# Fitting a nanobody to a Chloroflexota cupin

How does a binder satisfy a surface that is both greasy and charged? The site on our target, a cupin type-2 domain-containing protein from Chloroflexota, mixes prolines, aliphatic groups and aromatic rings with acidic and basic side chains, spread over strands and loops. A partner has to cover the nonpolar parts without stranding polar groups that give up their water.

The target sequence is: MKVFHLPESVKFDQHRPHAEPLHVDKMGRVLLFGLRPGQTVAEHSAPSSPVYIVVLSGKGIFTGGDGIEHVLGPGAMLVINPDESHAIRALEDALTFVAILHGSPWS

The starting binder is a 116-residue nanobody (VHH): QVQLVESGGGLVRTGGSLRLSCAASGSFADIFYVKWYRQAPGLQREWIATIVNERFTKYASSVEGRFTGSRENEETVYLYLNNLEPEDTAVYYCEVELVFQIRKYWGQGTQVTVSS

In silico complex, binder last:
Amino acid sequence: MKVFHLPESVKFDQHRPHAEPLHVDKMGRVLLFGLRPGQTVAEHSAPSSPVYIVVLSGKGIFTGGDGIEHVLGPGAMLVINPDESHAIRALEDALTFVAILHGSPWS
Amino acid sequence: QVQLVESGGGLVRTGGSLRLSCAASGSFADIFYVKWYRQAPGLQREWIATIVNERFTKYASSVEGRFTGSRENEETVYLYLNNLEPEDTAVYYCEVELVFQIRKYWGQGTQVTVSS
């Protein structure tokens, strides 16, 4: 069993979103994302994997395949379907969230 | 449009060293992991290393202790080849998966030749 205290693990990059691998195994990966205000993860998709996201701090605009923008903050959880296009933008505060995906570098 | 380039191959004598580079370029070209493979003439492609970062690495037993991977930055990962032997002669390839584009990319390979 591994335990993470996520506020202490968050990292940011001055110019782009930062993704920190917290855990990587045969079944998938757990990434901790830090976005400074206004930073974006441009529209993209994860082939053959859902993306499970839990928002930890700040607010962001999350847009899925239907094009509907959702303003989400701490405690929100979302599921992005495999191959579903999505985009993320941090608002006025730094946005942090955990993303869990299938697909392993060890397979 | 992401492009992946391996470099750093060459001709060395037995016992020599080389540094291979796996570099991605383009929009959102942040590397999540690099898998290194090699293929000698007439043989099947062999996995030799997987590098995510300092905490998450694995090596094939044939190269463990001699080969070491390190991350230079978000777009470049190195593989240090030490104590090279003639049996290490091959074309070396990197396969990457990107952080923001969950897709796999391959380079064209870099030749390593170890002479006795």
């Amino acid at each position: 069993m591994k335990v993470f205290h996520l506020p202490e693990s968050v990292k940011f990059d001055q110019h782009r979103p930062h993704a920190e691998p917290l855990h990587v195994d045969k079944m998938g990966r757990v990434l901790l994302f830090g976005l400074r205000p206004g930073q974006t993860v441009a529209e993209h998709s994860a082939p053959s994997s859902p993306v499970y996201i839990v928002v930890l701090s700040g607010k962001g605009i999350f847009t899925g395949g239907d094009g509907i923008e959702h303003v989400l903050g701490p405690g929100a959880m979302l599921v992005i379907n495999p191959d579903e296009s999505h985009a993320i933008r941090a608002l006025e505060d730094a946005l942090t969230f955990v993303a869990i995906l299938h697909g392993s570098p060890w397979s | 449009q992401v492009q992946l380039v391996e470099s750093g191959g060459g001709l060395v004598r037995t016992g020599g060293s080389l540094r291979l580079s796996c570099a991605a370029s383009g929009s959102f070209a942040d590397i999540f992991y690099v898998k290194w493979y090699r293929q000698a003439p007439g043989l099947q492609r062999e996995w030799i290393a997987t590098i995510v970062n300092e905490r998450f690495t694995k090596y094939a037993s044939s190269v463990e202790g001699r080969f070491t991977g390190s991350r230079e930055n978000e777009e470049t990962v190195y593989l240090y080849l030490n104590n090279l032997e003639p049996e290490d002669t091959a074309v070396y390839y990197c396969e990457v998966e990107l952080v923001f584009q969950i897709r796999k990319y391959w380079g064209q390979g870099t030749q390593v030749t170890v002479s006795s």

Residues are numbered sequentially along each chain, without an antibody numbering scheme. All structures and binding effects here are computed predictions, not experimental findings. Each mutant is made from the current lead, the best design so far, and compared with it.

## 1. E97Y/F100Y

The E97Y/F100Y mutant is predicted to bind less avidly than the current lead, our starting design. In the lead's CDR3, E97 forms a salt bridge with target R29, and F100 rests against target P17, F33 and V41. Tyrosine removes the charge at one position and adds a hydroxyl beside a nonpolar patch at the other. Either could hurt, but the mutant cannot be placed reliably on the target.

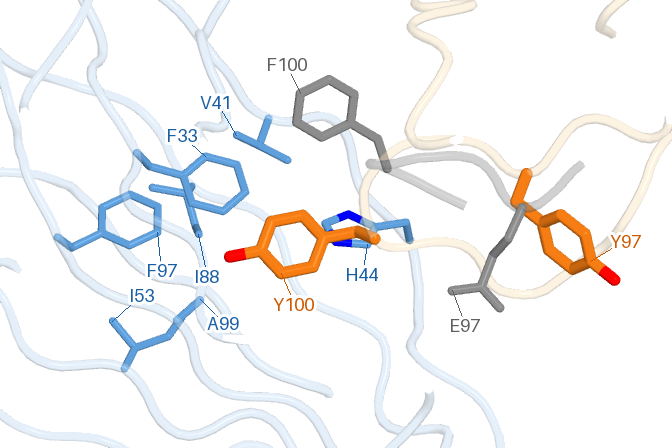
Binder mutations E97Y/F100Y are shown with target residues including F33, V41 and H44, with old side chains gray, new ones orange and target residues blue. Each close-up shows one of several predicted models, with close polar atoms joined by dashes; the text follows the consensus of the predictions, so the two can differ.

## 2. F56L

With F56L installed, the nanobody is expected to be an inferior binder. Its CDR2 residue F56 lies against target P21, V24 and W106. Leucine keeps the hydrophobicity but lacks the broad ring, so it may cover this patch poorly, although the mutant's binding geometry is too uncertain to tell.

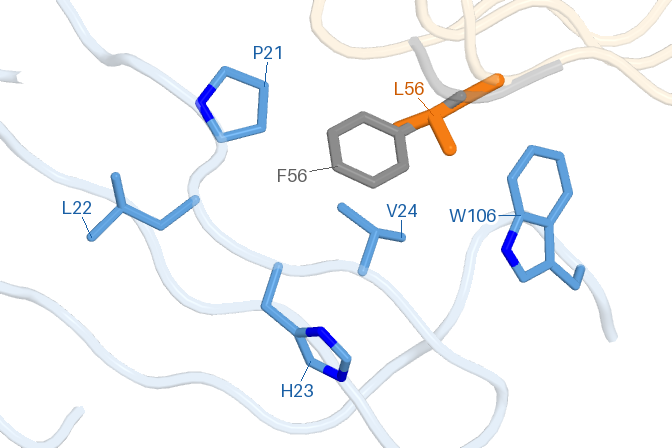
F56L is shown with target P21, L22, H23, V24 and W106.

## 3. F100I

The F100I variant is predicted to lose affinity. In place of the CDR3 phenylalanine, isoleucine keeps target V41 and picks up H44, but lets go of P17 and F33. A short, branched side chain apparently cannot span the surface that the ring covers.

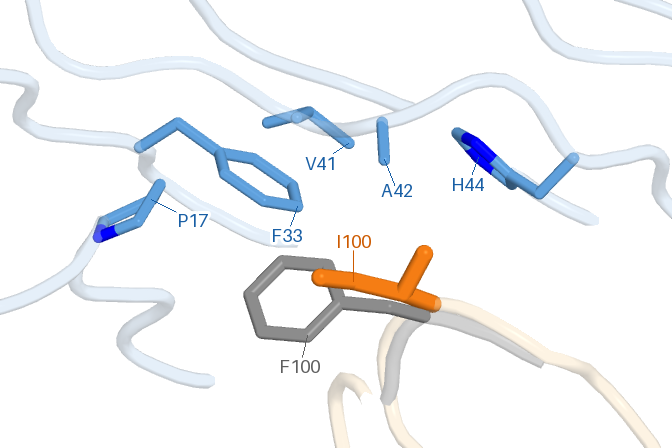
F100I is shown with target P17, F33, V41, A42 and H44.

## 4. F32A/F56W

What is modeled here is F32A/F56W, and it appears to impair binding severely. The binder's F32, in CDR1, normally contacts target P21, R29 and L31, and alanine strips away its ring. Meanwhile, tryptophan at CDR2 position 56 asks for more room near target V24 and W106. No dependable arrangement emerges, and we cannot divide the blame.

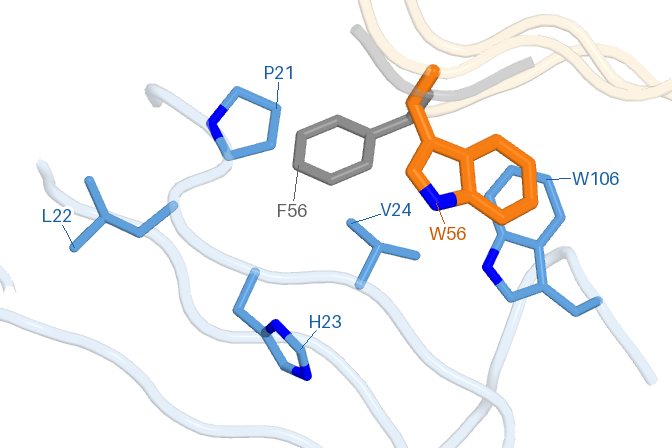
F56W is shown with target P21, V24 and W106, with the variant laid onto the earlier design's pose.

## 5. D30K

Per the model, D30K probably impairs recognition of the target. In CDR1, D30 packs against target R16 and forms a salt bridge with it. Lysine instead hydrogen-bonds to the backbone of target P17, and binder F32 loses touch with target P21. Putting a positive charge near an arginine plausibly unsettles the loop.

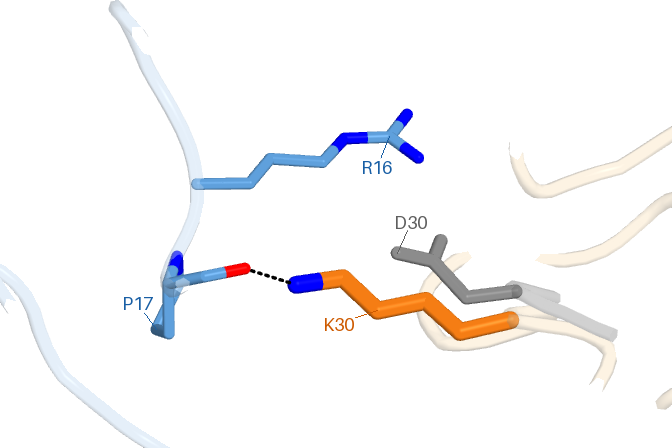
D30K is shown with target R16 and P17.

## 6. R55E

If we introduce R55E, the predicted binding holds about steady. This CDR2 arginine makes a salt bridge with target E20 and a hydrogen bond to the backbone of target P21, whereas glutamate only grazes target K2. Those bonds may do little more than repay the cost of removing water from the partners.

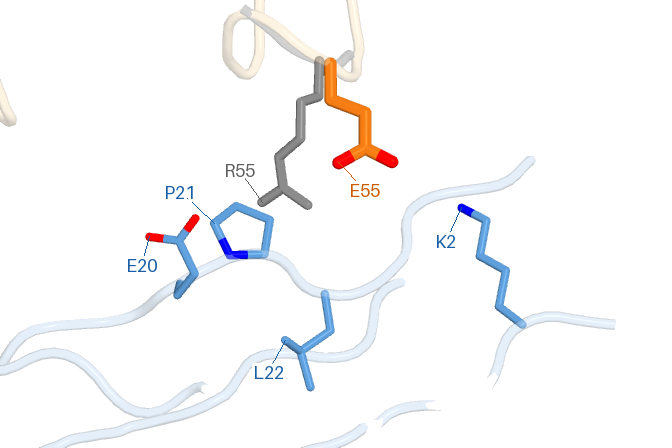
R55E is shown with target K2, E20, P21 and L22.

## 7. F28L

The F28L mutant is expected to bind about as well as the current lead. This CDR1 position trades packing against target A42 for a backbone hydrogen bond to target R16. Elsewhere, binder V99 gains target A19, while binder D30 loses its salt bridge to R16 and binder K35 and I102 lose packing against target P105 and L101, respectively. Neither the ring nor that salt bridge looks indispensable.

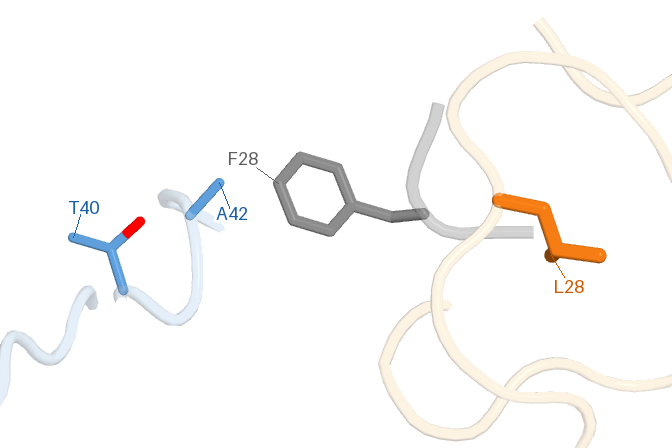
F28L is shown with target T40 and A42.

## 8. T57I/I102Q

With T57I/I102Q installed, the model predicts a superior binder, and this mutant becomes the current lead. CDR2 position 57 only brushes target W106, before and after. In CDR3, I102 packs against target A46 and L101, whereas glutamine lightly touches target R29, A46, P47, S49 and H102. An amide may suit these partly polar surroundings, but the contacts are faint and neither mutation is tested alone.

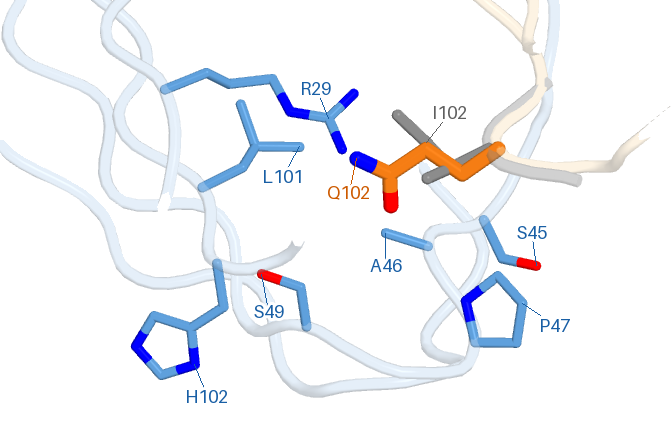
I102Q is shown with target residues including R29, A46, P47, S49, L101 and H102.

## 9. I57V/E97L

The I57V/E97L variant is expected to lose affinity. Valine in CDR2 keeps the same marginal contact with target W106. In CDR3, leucine gives up the salt bridge from E97 to target R29 and scarcely reaches the arginine. Leaving that charge without its partner is the likelier cause, though E97 is never changed by itself.

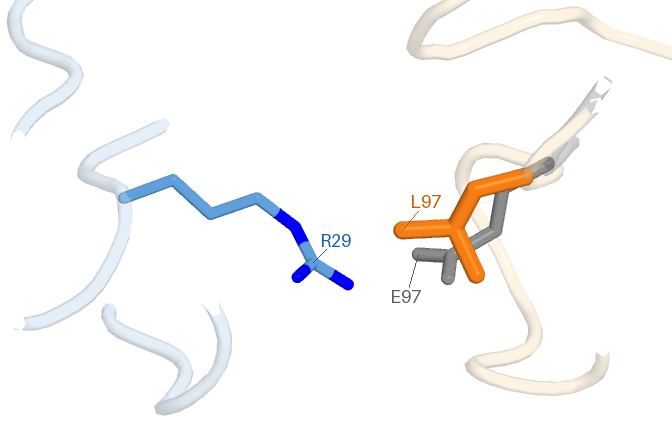
E97L is shown with target R29.

## 10. Q101T

The model of Q101T suggests that binding is essentially unaffected, so the lead stays. The binder's Q101, in CDR3, has no lasting contact with the target. Threonine skims the target loop from H44 to P47, while binder F28 loses its packing against target A42. These small changes may offset each other.

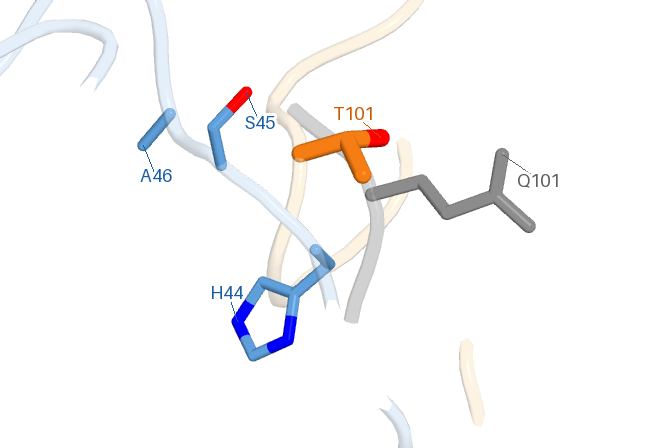
Q101T is shown with target H44, S45 and A46.

## 11. K35A

Per the model, K35A probably weakens recognition. In the current lead, this CDR1 lysine hydrogen-bonds to the backbone of target P105 and S107. Alanine has neither the reach nor the amino group to donate to backbone oxygens, and it makes no persistent contact. The lysine seems to help pin this target loop.

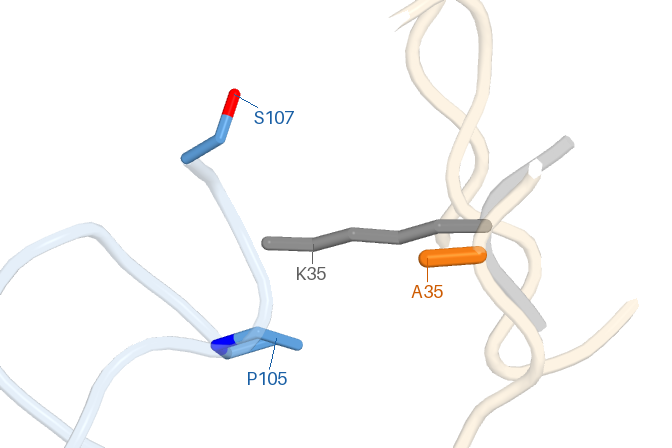
K35A is shown with target P105 and S107.

## 12. F56L

If we introduce F56L into the current lead, we see much looser predicted binding. Here the CDR2 ring spans target P21, L22, H23, V24 and W106. Leucine retains only W106, and a new contact between binder V52 and that tryptophan does not compensate. Together with mutant 2, this suggests that the ring's breadth matters, since it links a target strand to a loop.

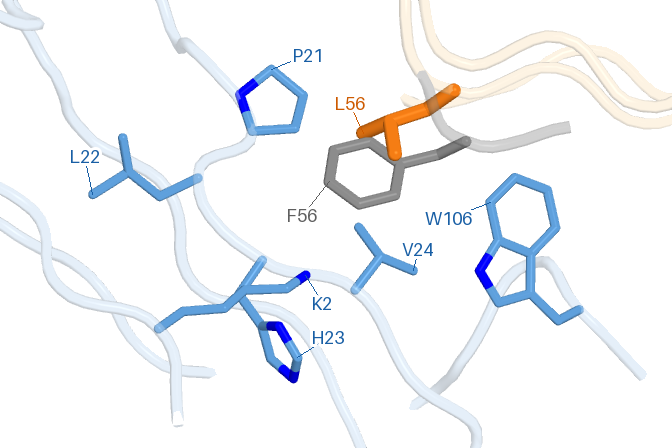
F56L is shown with target K2, P21, L22, H23, V24 and W106.

## 13. K58L

The K58L mutant is predicted to bind far less avidly than the current lead. In CDR2, K58 lies against target W106. A lysine can lay its methylenes along an indole and offer its charge for a cation–π interaction, while leucine is shorter and neutral. This explanation is tentative because the model finds no trustworthy placement for the mutant.

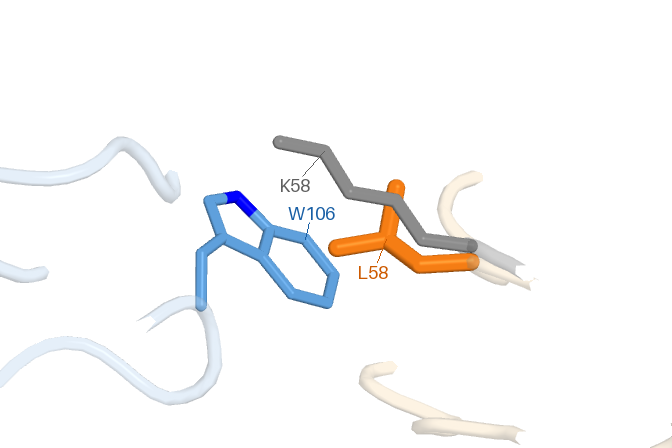
K58L is shown with target W106, with the variant laid onto the earlier design's pose.

## 14. Y33D

With Y33D installed, we expect a roughly equivalent binder from the model. Tyrosine and aspartate at this CDR1 position both pack against target P105. Since a small acid can stand in for a large ring, the contact does not seem to depend on aromatic stacking.

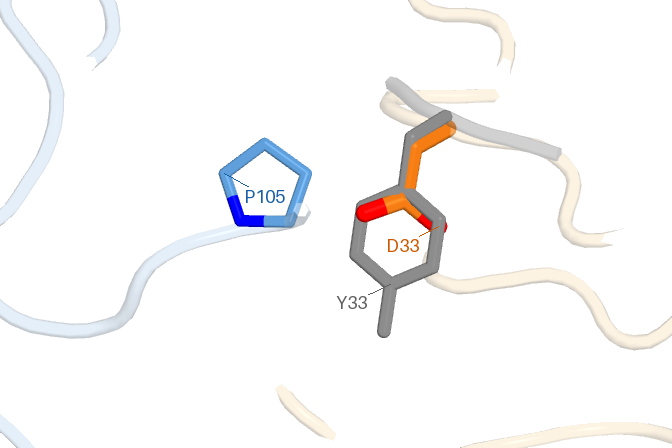
Y33D is shown with target P105.

## 15. N53S

The N53S variant is predicted to lose a great deal of affinity. The CDR2 asparagine makes only glancing contact with target P21, and the serine mutant's position on the target is unresolved. The contacts do not explain so large an effect. Asparagines often stabilize turns, so N53 may shape the loop that carries binder F56.

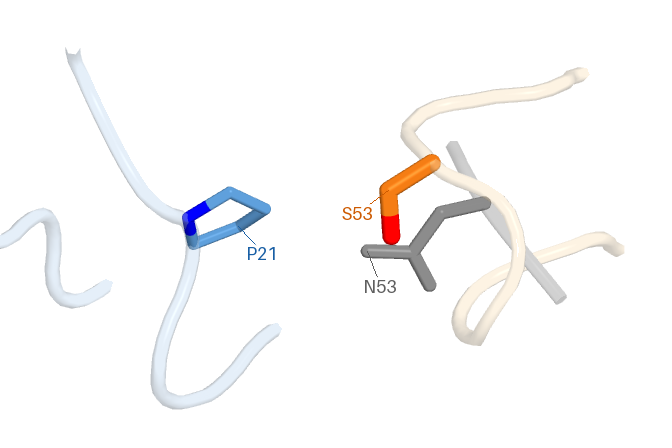
N53S is shown with target P21.

## 16. Y33R

Next we model Y33R, which appears to enhance binding and is carried into the current lead. Arginine in CDR1 packs against target P105, as tyrosine and aspartate do, while binder T50 loses its contact with that proline. No new bond accounts for the gain. Arginine's reach or charge may help, but charge alone fits poorly with the tolerance for aspartate.

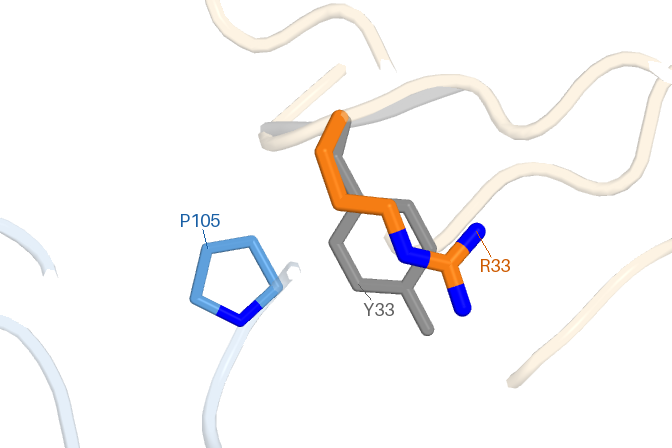
Y33R is shown with target P105.

## 17. Q101T

Per the model, Q101T on the current lead probably enhances recognition, and it is kept. The CDR3 glutamine lightly touches target S45 and P47, and threonine adds a similarly faint contact with A46. That hardly explains the gain. The same mutation is neutral in mutant 10, before Y33R, so its benefit may depend on the background.

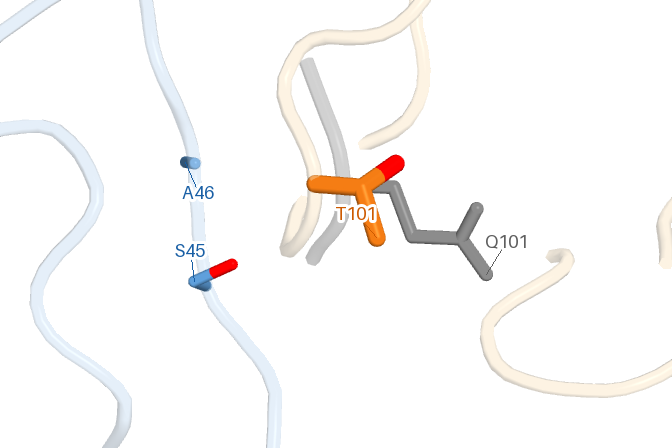
Q101T is shown with target S45 and A46.

## 18. D30E/R33H

If we introduce D30E/R33H, both in CDR1, the prediction is looser binding. Glutamate preserves the salt bridge to target R16 and adds packing there, while histidine still rests on target P105. Binder T50 regains P105, but binder K35 loses its hydrogen bond to the backbone of target S107. That loss, or removal of the favorable arginine, could be responsible, and the two mutations cannot be separated.

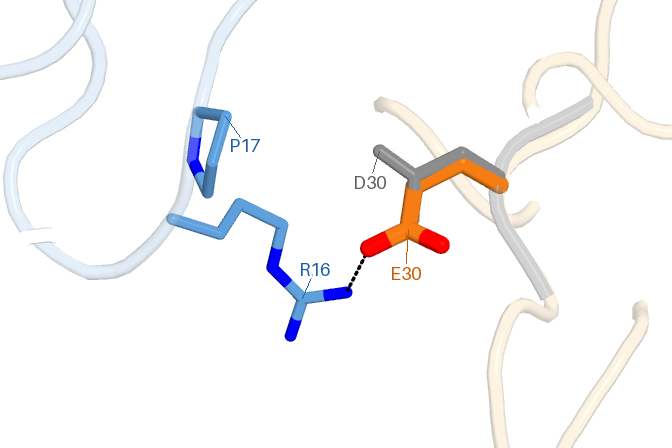
D30E is shown with target R16 and P17.

## What this target wants from a binder

The best design overall is mutant 17, which carries Y33R/T57I/Q101T/I102Q. Its predicted binding is far better than that of the start, and its interface is modeled with confidence.

Its sequence is: QVQLVESGGGLVRTGGSLRLSCAASGSFADIFRVKWYRQAPGLQREWIATIVNERFIKYASSVEGRFTGSRENEETVYLYLNNLEPEDTAVYYCEVELVFTQRKYWGQGTQVTVSS

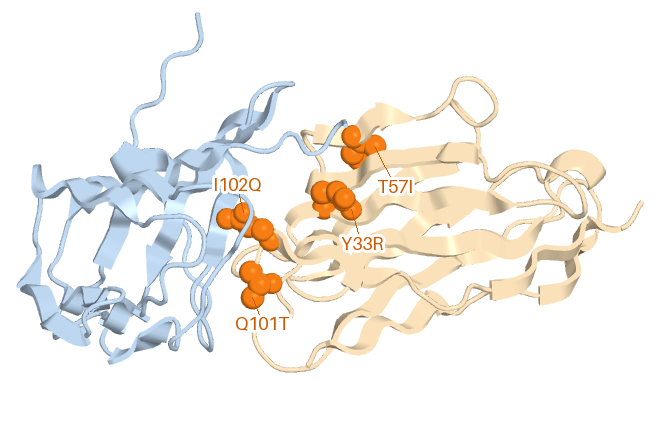
The whole final complex is shown with the target pale blue, the binder pale orange and side chains that differ from the start as orange spheres.

The predictions favor phenylalanine on the nonpolar patches. Binder F56 spans target P21 through V24 and W106, and binder F100 covers target F33, V41 and H44. Smaller aliphatic replacements fare worse at both. Binder F32, against target V24, R29, L31 and P105, probably also deserves keeping, though it is changed only in a double mutant.

At the target's P105–S107 loop, the predictions favor long, basic binder side chains: R33 against P105, K58 against W106 and K35 bonding to the backbone. They also favor keeping binder N53, despite its scant contact.

Acids suit the target's arginines in these models, with binder D30 and framework E75 facing R16, and binder E97 facing R29. Along the target's S45–S49 loop, the favored binder has polar T101 and Q102, the latter packing against A46 and hydrogen-bonding to the backbone of S49. Q102 shares its credit with I57. Binder positions 28 and 55 appear more forgiving, accepting leucine and glutamate respectively.

The predictions argue against shrinking the rings at binder positions 56 and 100, replacing K35 or K58 with shorter nonpolar residues, swapping N53 for serine and placing lysine opposite target R16. Less certainly, they also argue against removing the acid that faces target R29.